The target is a winged helix-turn-helix domain-containing protein from Pseudomonas viridiflava.

Target sequence: QRRNNRVMVVADLKFDLYTWEVYRNGKLLKLNPTSMKLLELLMRKSPHIVKRAELEDVVWGRDAPNSDSLRSNIHILRRTLHSGFDAPLLHTAHGLGYKLSKAE

Starting minibinder sequence: QIKDDWQLNIFNKNGDIFFYADEEKKKKIEKLAKKKGKNKKPFILPEEDDDDEGFDKALKEATGLTFDEIMEIVNQ

A model of the two together, with the target as the first chain:
Amino acid sequence: QRRNNRVMVVADLKFDLYTWEVYRNGKLLKLNPTSMKLLELLMRKSPHIVKRAELEDVVWGRDAPNSDSLRSNIHILRRTLHSGFDAPLLHTAHGLGYKLSKAE
Amino acid sequence: QIKDDWQLNIFNKNGDIFFYADEEKKKKIEKLAKKKGKNKKPFILPEEDDDDEGFDKALKEATGLTFDEIMEIVNQ
């Protein structure tokens, strides 16, 4: 981790890379370790699409299981980010991957 | 640093679906799921990646609990 990138911000979502805590509009979100790794990459690349293979690589490396594993964890992450909030942030780019942004 | 926490595993063919929960919350969720009955369906992911409603339905049919019911316990 570097001092210049201590906190990542996308809209009202903040990821503190020093404490490894994630807040949305000031509310601490509880994420499993897989969701944290996915979110970190999605936030670093925001608002660009992150391809499925890249997301699988950061979580499982060369031992990625199958597409059901990524899809399941993306769905849980999306529900965690969106539950109780109005603006969606995690979007599917069909056939390509996922992105984190305020706008689709 | 991420703390190691107990996670609720939800059955799918990969076993990779997790919710953040400590051991006490995991047991509470499992006990509540048992009360919902014994004729639960296997968890099958929706075909569409962004089908949140399909995911919630599959979760409910597999566990007897809604996503929100599980997260209410997880977030306590």
């Amino acid at each position: 981790q570097r001092r210049n990138n201590r906190v990542m911000v996308v809209a009202d979502l903040k990821f503190d890379l020093y404490t490894w805590e994630v807040y949305r509009n000031g509310k601490l979100l509880k994420l499993n370790p897989t969701s944290m790794k996915l979110l970190e990459l999605l936030m670093r690349k925001s608002p660009h699409i992150v391809k499925r293979a890249e997301l699988e690589d950061v979580v499982w490396g060369r031992d990625a299981p199958n597409s059901d594993s990524l899809r399941s964890n993306i769905h849980i992450l999306r529900r965690t980010l969106h539950s109780g909030f109005d603006a969606p942030l995690l979007h599917t780019a069909h056939g390509l991957g996922y992105k984190l942004s305020k706008a689709e | 640093q991420i703390k190691d926490d107990w996670q609720l595993n939800i059955f799918n063919k990969n076993g990779d679906i997790f919710f953040y929960a400590d051991e006490e919350k995991k047991k509470k969720i499992e006990k509540l799921a048992k009360k919902k009955g014994k004729n639960k369906k296997p968890f099958i992911l929706p075909e569409e990646d962004d089908d949140d409603e399909g995911f919630d339905k599959a979760l409910k049919e597999a566990t007897g609990l809604t996503f929100d019911e599980i997260m209410e316990i997880v977030n306590q």

All structures and binding outcomes here are computed predictions, untested by experiment.

Q: What is the expected affinity change for the binder mutation F67K?

A: A decrease. In helix 3, F67 rests against target R79, whereas the lysine variant cannot be placed reliably. A positive charge probably suits that arginine poorly. The starting design remains the parent sequence.

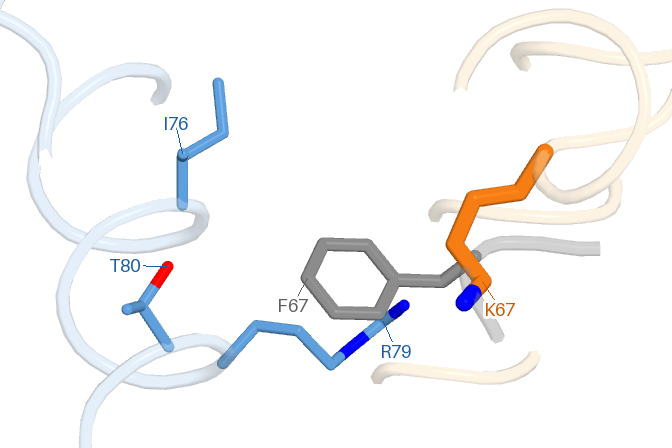
F67K near target I76, R79 and T80, with the old side chain gray, the new one orange and target residues blue. Throughout, dashed lines are the polar contacts of just the one model drawn; the discussion ignores those that don't recur across predictions.

Q: Does L45I with E48S enhance predicted binding?

A: No, it is essentially unaltered, and neither is kept. Loop residue 45 stays against target D68 and trades S72 for R71. Nearby E48 only grazes the target, so serine has little to lose.

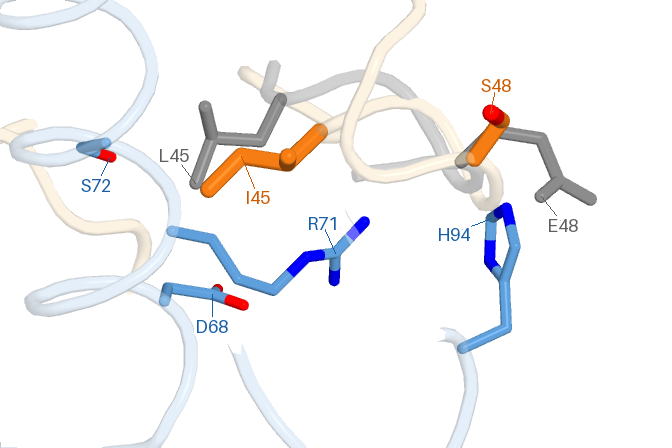
L45I and E48S with target D68, R71, S72 and H94.

Q: What verdict would you give L45H with D52E?

A: Neutral; modelled binding is flat, so the parent sequence stands. H45 adds contact with target R71 and a hydrogen bond to the S72 backbone. In helix 2, E52 loses aspartate's bonds to target H75 and R78. Gains and losses may cancel.

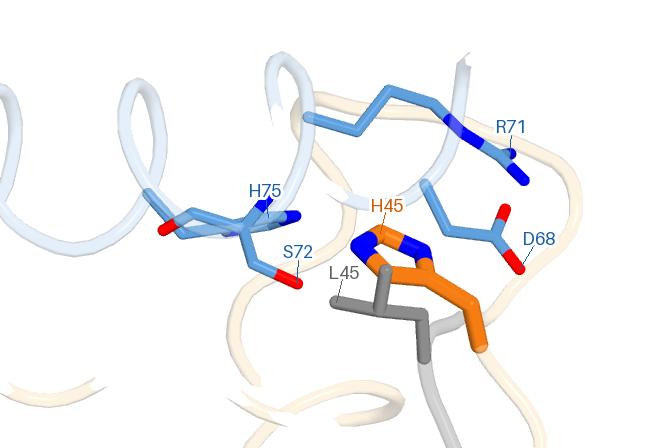
L45H with target D68, R71, S72 and H75.

Q: Would swapping the parent sequence for the F18I, D50E variant improve predicted binding?

A: No, it is a lateral change and is not adopted. Neither residue at strand position 18 holds a steady target contact. Loop residue 50 exchanges a hydrogen bond to target H94 for contact with T92.

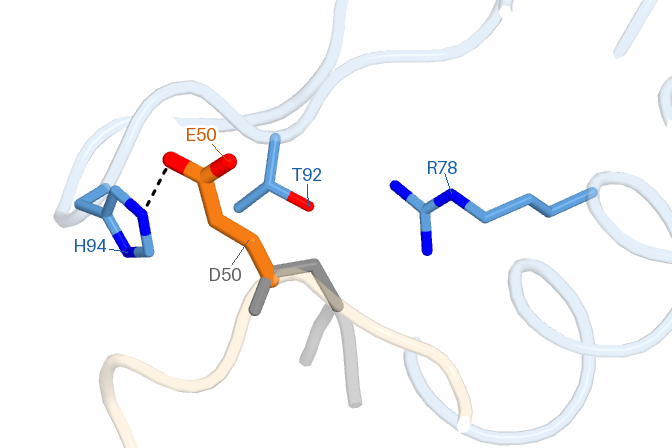
D50E near target R78, T92 and H94.

Q: What is the expected affinity change for F18Y with E48D?

A: None to speak of, and neither is kept. The binder shifts, with Y18 meeting target P65 and S69 and binder D50 bonding to target R78 and T92. Residue 48 stays peripheral. The added contacts do not explain the flat result.

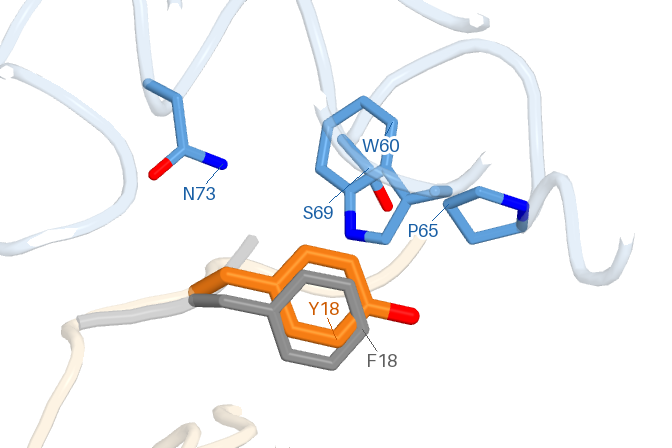
F18Y near target P65 and S69, with the old binder overlaid on the new pose.

Q: Does N14A with E47M enhance predicted binding?

A: No, it stays about level, and both are set aside. Loop position 14 has no steady target contact either way. Loop residue 47 bonds to target R71 through its own backbone, which methionine can do too.

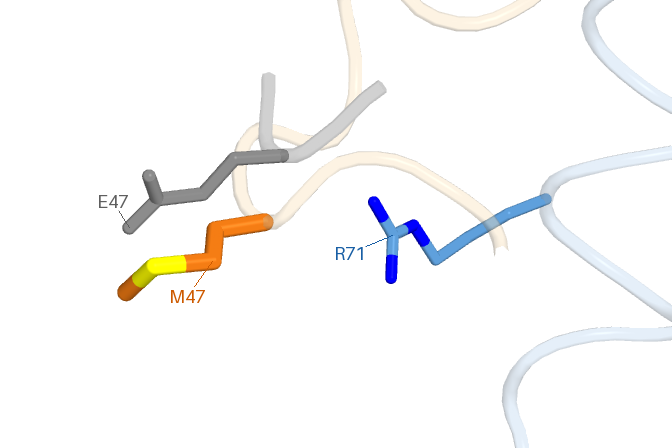
E47M beside target R71.

Q: What verdict would you give I17M?

A: Neutral; computed binding is flat, and the parent sequence stays. This strand 2 position goes from no steady contact to brushing target S72, apparently too little to matter.

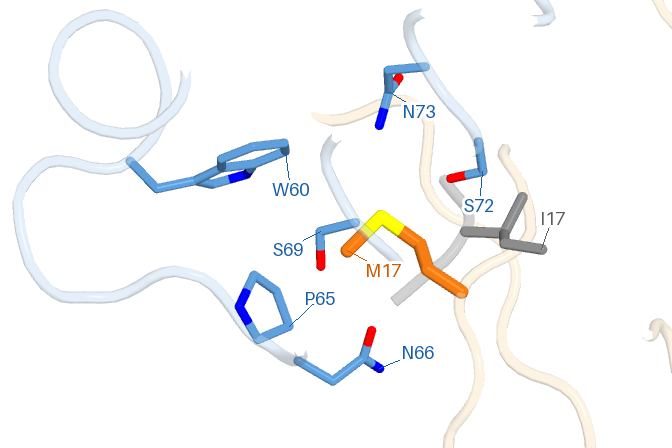
I17M near target S69, S72 and N73, with the old binder overlaid on the new pose.

Q: Would adopting Q7D with N75Y improve predicted binding?

A: Yes, an improvement, and both enter the parent sequence. The old residues hardly reach the target. In a shifted pose, loop residue D7 hydrogen-bonds to target N32 and T34, including the T34 backbone, plausibly because a short carboxylate suits the start of a helix. In binder helix 3, Y75 lies against target K30 and bonds to its backbone. This step cannot apportion the credit.

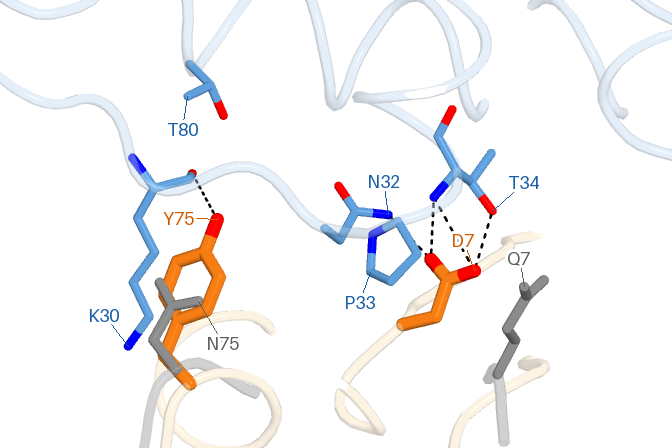
Q7D and N75Y near target K30, N32, P33 and T34, with the old binder overlaid on the new pose.

Q: What is the expected affinity change for N9P with D50L?

A: A large decrease, so both are dropped. In strand 1, N9 hydrogen-bonds to target T34 and touches N73, while binder D50 is marginal. The variant has no dependable pose. Proline may disrupt the strand, though it is not tested alone.

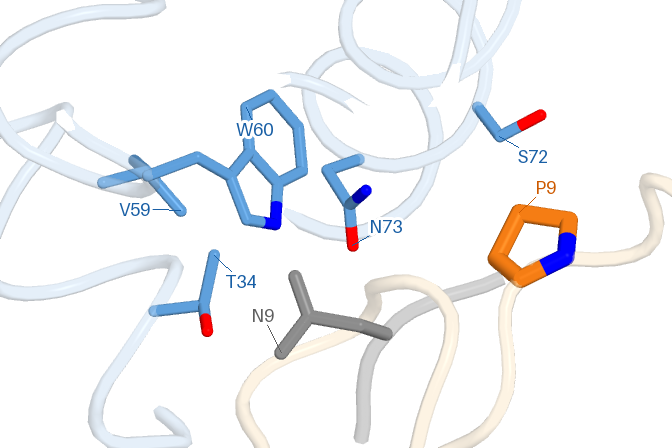
N9P near target T34, W60 and N73, with the variant overlaid on the earlier pose.

Q: Does F11Y with D50S enhance predicted binding?

A: No, it reduces it, and neither is kept. In strand 1, F11 nestles against target W60, P65 and S69; tyrosine retains only S69, perhaps because its hydroxyl fits this largely nonpolar patch poorly. Binder residue 50 stays marginal, but neighbouring D49 loses its bonds to target R71 and Y98, so either mutation could be responsible.

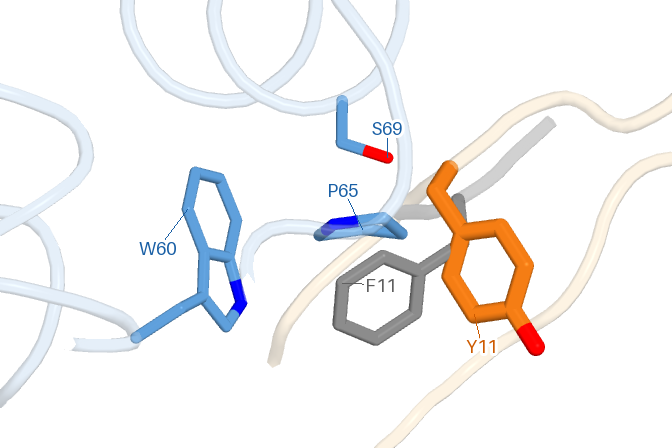
F11Y with target W60, P65 and S69.

Q: What verdict would you give D49A with F55L?

A: Unfavourable; predicted binding falls sharply, and both are discarded. Loop residue D49 forms a salt bridge with target R71 and a hydrogen bond to Y98, while F55 in binder helix 2 covers target S72 and H75. With both carboxylate and ring gone, no reliable pose emerges.

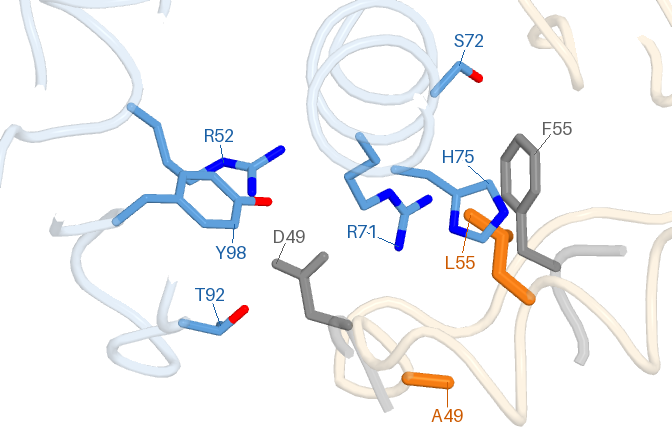
D49A and F55L with target R71, S72, H75 and Y98.

Q: Would swapping the parent sequence for the F43Y, F55L variant improve predicted binding?

A: No, it would be a large setback. Loop residue F43 only skims target S72, yet the variant cannot be placed with confidence. Sharing F55L with the previous step casts suspicion on the lost ring without proving it responsible.

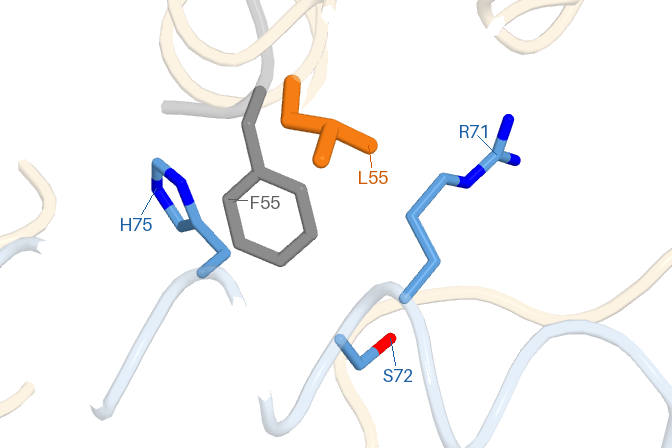
F55L beside target R71, S72 and H75.

Q: What is the expected affinity change for W6Y with F55I?

A: A decrease, so neither is kept. Loop residue W6 spans target K30 through P33, whereas the smaller tyrosine holds no steady contact. I55 keeps target H75 but loses S72. Binder D7 and Y75 also lose hydrogen bonds. Either reduction in size may contribute.

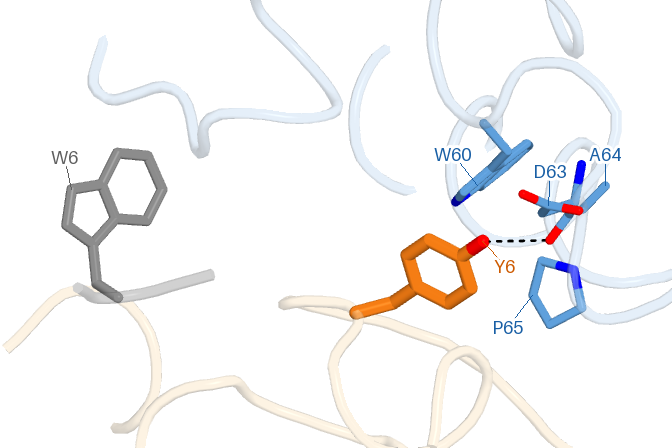
W6Y with target W60, D63, A64 and P65, the old binder overlaid on the new pose.

Q: Does N9I with D56E enhance predicted binding?

A: Yes, it does, and both are carried forward. I9 gives up a hydrogen bond to target T34 but reaches W60, a reasonable partner for a hydrophobic side chain. In helix 2, the longer E56 keeps the bonds to target H75 and R79 and now lies against both. Either could supply the gain.

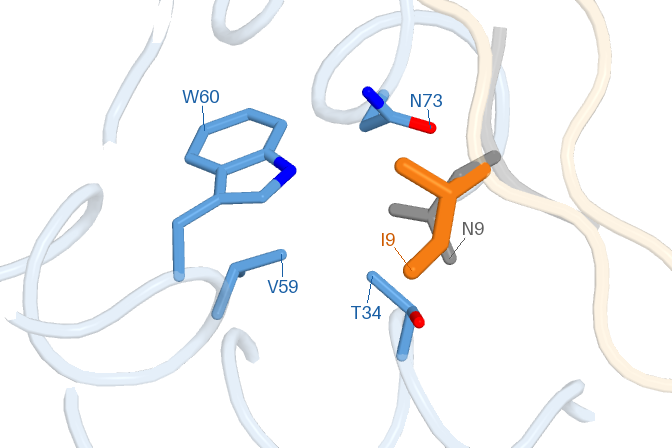
N9I with target T34, V59, W60 and N73.

Q: What verdict would you give I9M with F67K?

A: Unfavourable; modelled binding drops steeply, and both are rejected. M9 loses target T34, and K67 keeps target I76 but loses H75 and R79. The binder shifts, and its E56 leaves target H75. F67K hurts alone in the first step, so charge repulsion is a likely contributor.

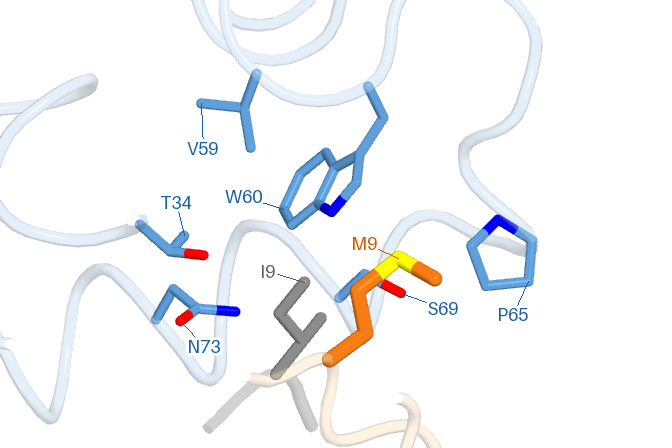
I9M near target T34, V59 and W60.

Q: Would adopting Y75E improve predicted binding?

A: No, a setback, so tyrosine stays. Y75 lies against target K30 and N32, while glutamate scarcely reaches K30, and binder W6 loses target P33. A broad ring seems more useful here than a charge opposite to the lysine's.

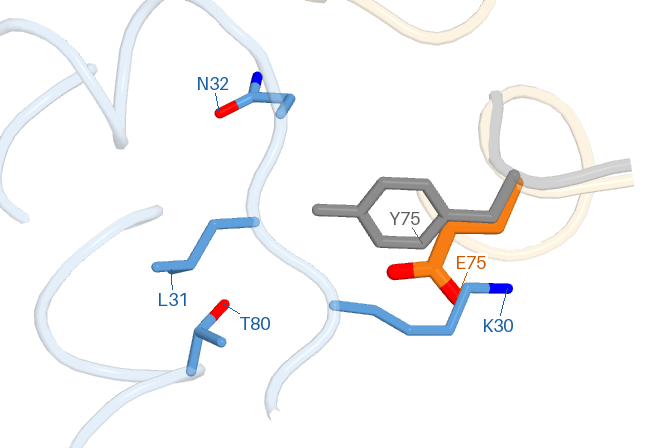
Y75E near target K30, L31 and N32.

Q: What is the expected affinity change for F55Y?

A: An increase, and it joins the parent sequence. The ring still covers target S72 and H75, and tyrosine adds a hydrogen bond to S72. Gaining a polar bond while preserving the packing probably explains the benefit.

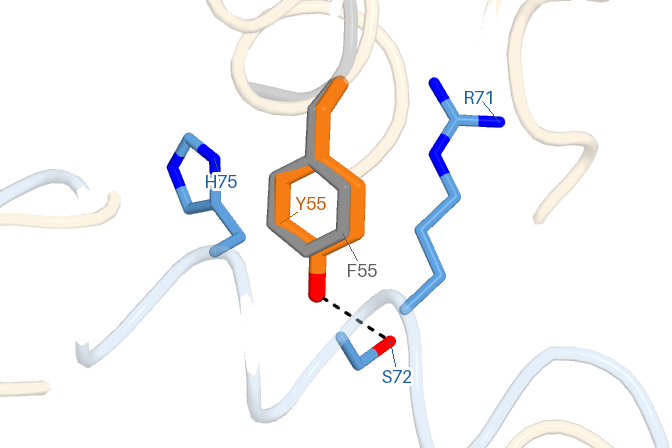
F55Y beside target R71, S72 and H75.

Q: Does D49E with D52P enhance predicted binding?

A: Yes, it enhances it, and both are kept. E49 retains bonds to target R52 and Y98 but loses those to R71. Binder P52 gives up bonds to target H75 and R78, while binder D50 takes over the R78 salt bridge. Contacts alone do not explain the gain; proline might steady helix 2 where it leaves the loop, but neither mutation is isolated.

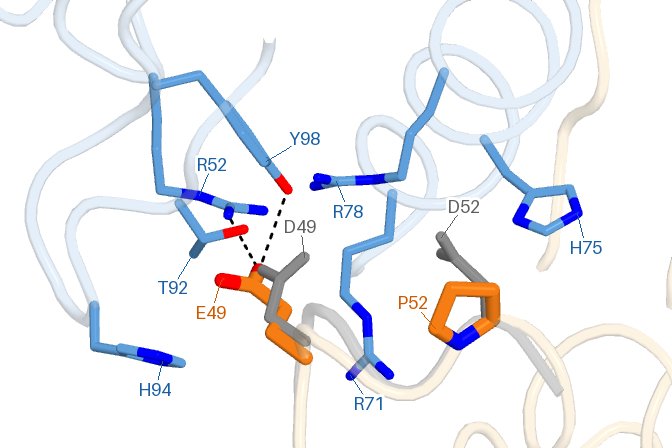
D49E and D52P with target R52, R71, H75, R78 and Y98.

Q: What verdict would you give F43S with E56K?

A: Unfavourable; predicted binding goes far down, and neither is kept. The variant has no trustworthy pose. Lysine reverses the charge that pairs with target R79, a likely cause, though F43 could support the binder's fold despite its faint target contact.

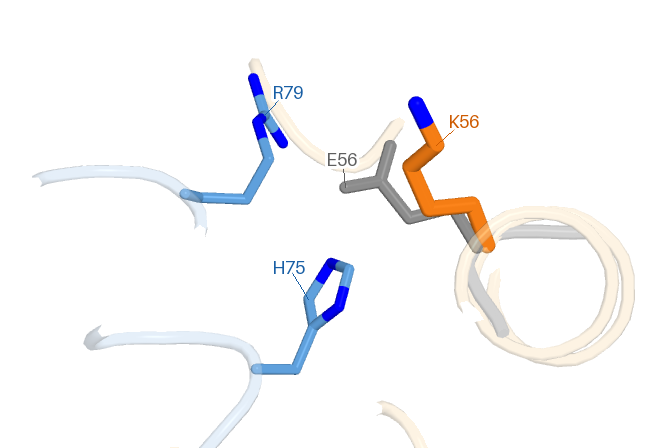
E56K near target H75 and R79, with the variant overlaid on the earlier pose.

The best design carries Q7D, N9I, D49E, D52P, F55Y, D56E and N75Y, and is predicted to bind far better than the start, with a confidently modelled interface.

Final sequence: QIKDDWDLIIFNKNGDIFFYADEEKKKKIEKLAKKKGKNKKPFILPEEEDDPEGYEKALKEATGLTFDEIMEIVYQ

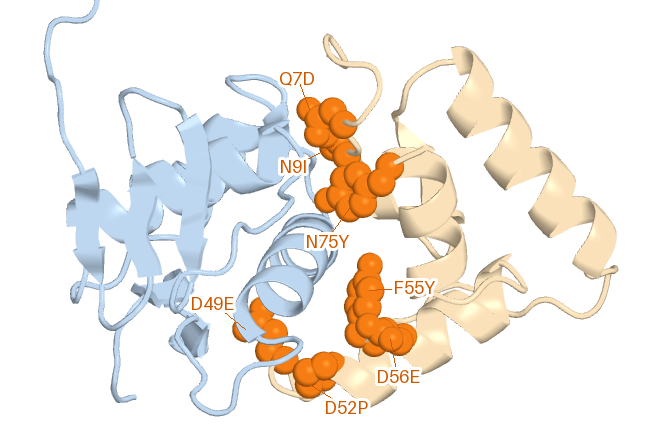
The final complex, with the target pale blue, the binder pale orange and side chains that differ from the start as orange spheres.

The predictions favor acidic and aromatic side chains facing the target's arginine-rich surface. Binder E49 pairs with target R52, D50 with target R78, and E56 and D68 with target R79. Among them, binder Y55 covers target S72 and H75, and binder F67 meets target H75, I76 and R79.

Along target K30 to T34, they favor large rings at binder positions 6 and 75 and a hydrogen-bonding aspartate at 7. In strand 1, hydrophobic I9 and F11 suit the patch around target W60 and P65, while binder I10 and N12 supply backbone hydrogen bonds.

They disfavor lysine at binder position 67 and glutamate at 75. On the less certain evidence of paired mutations, they also argue against lysine at 56, proline at 9, tyrosine at 6 or 11, and losing the acid at 49 or the ring at 55.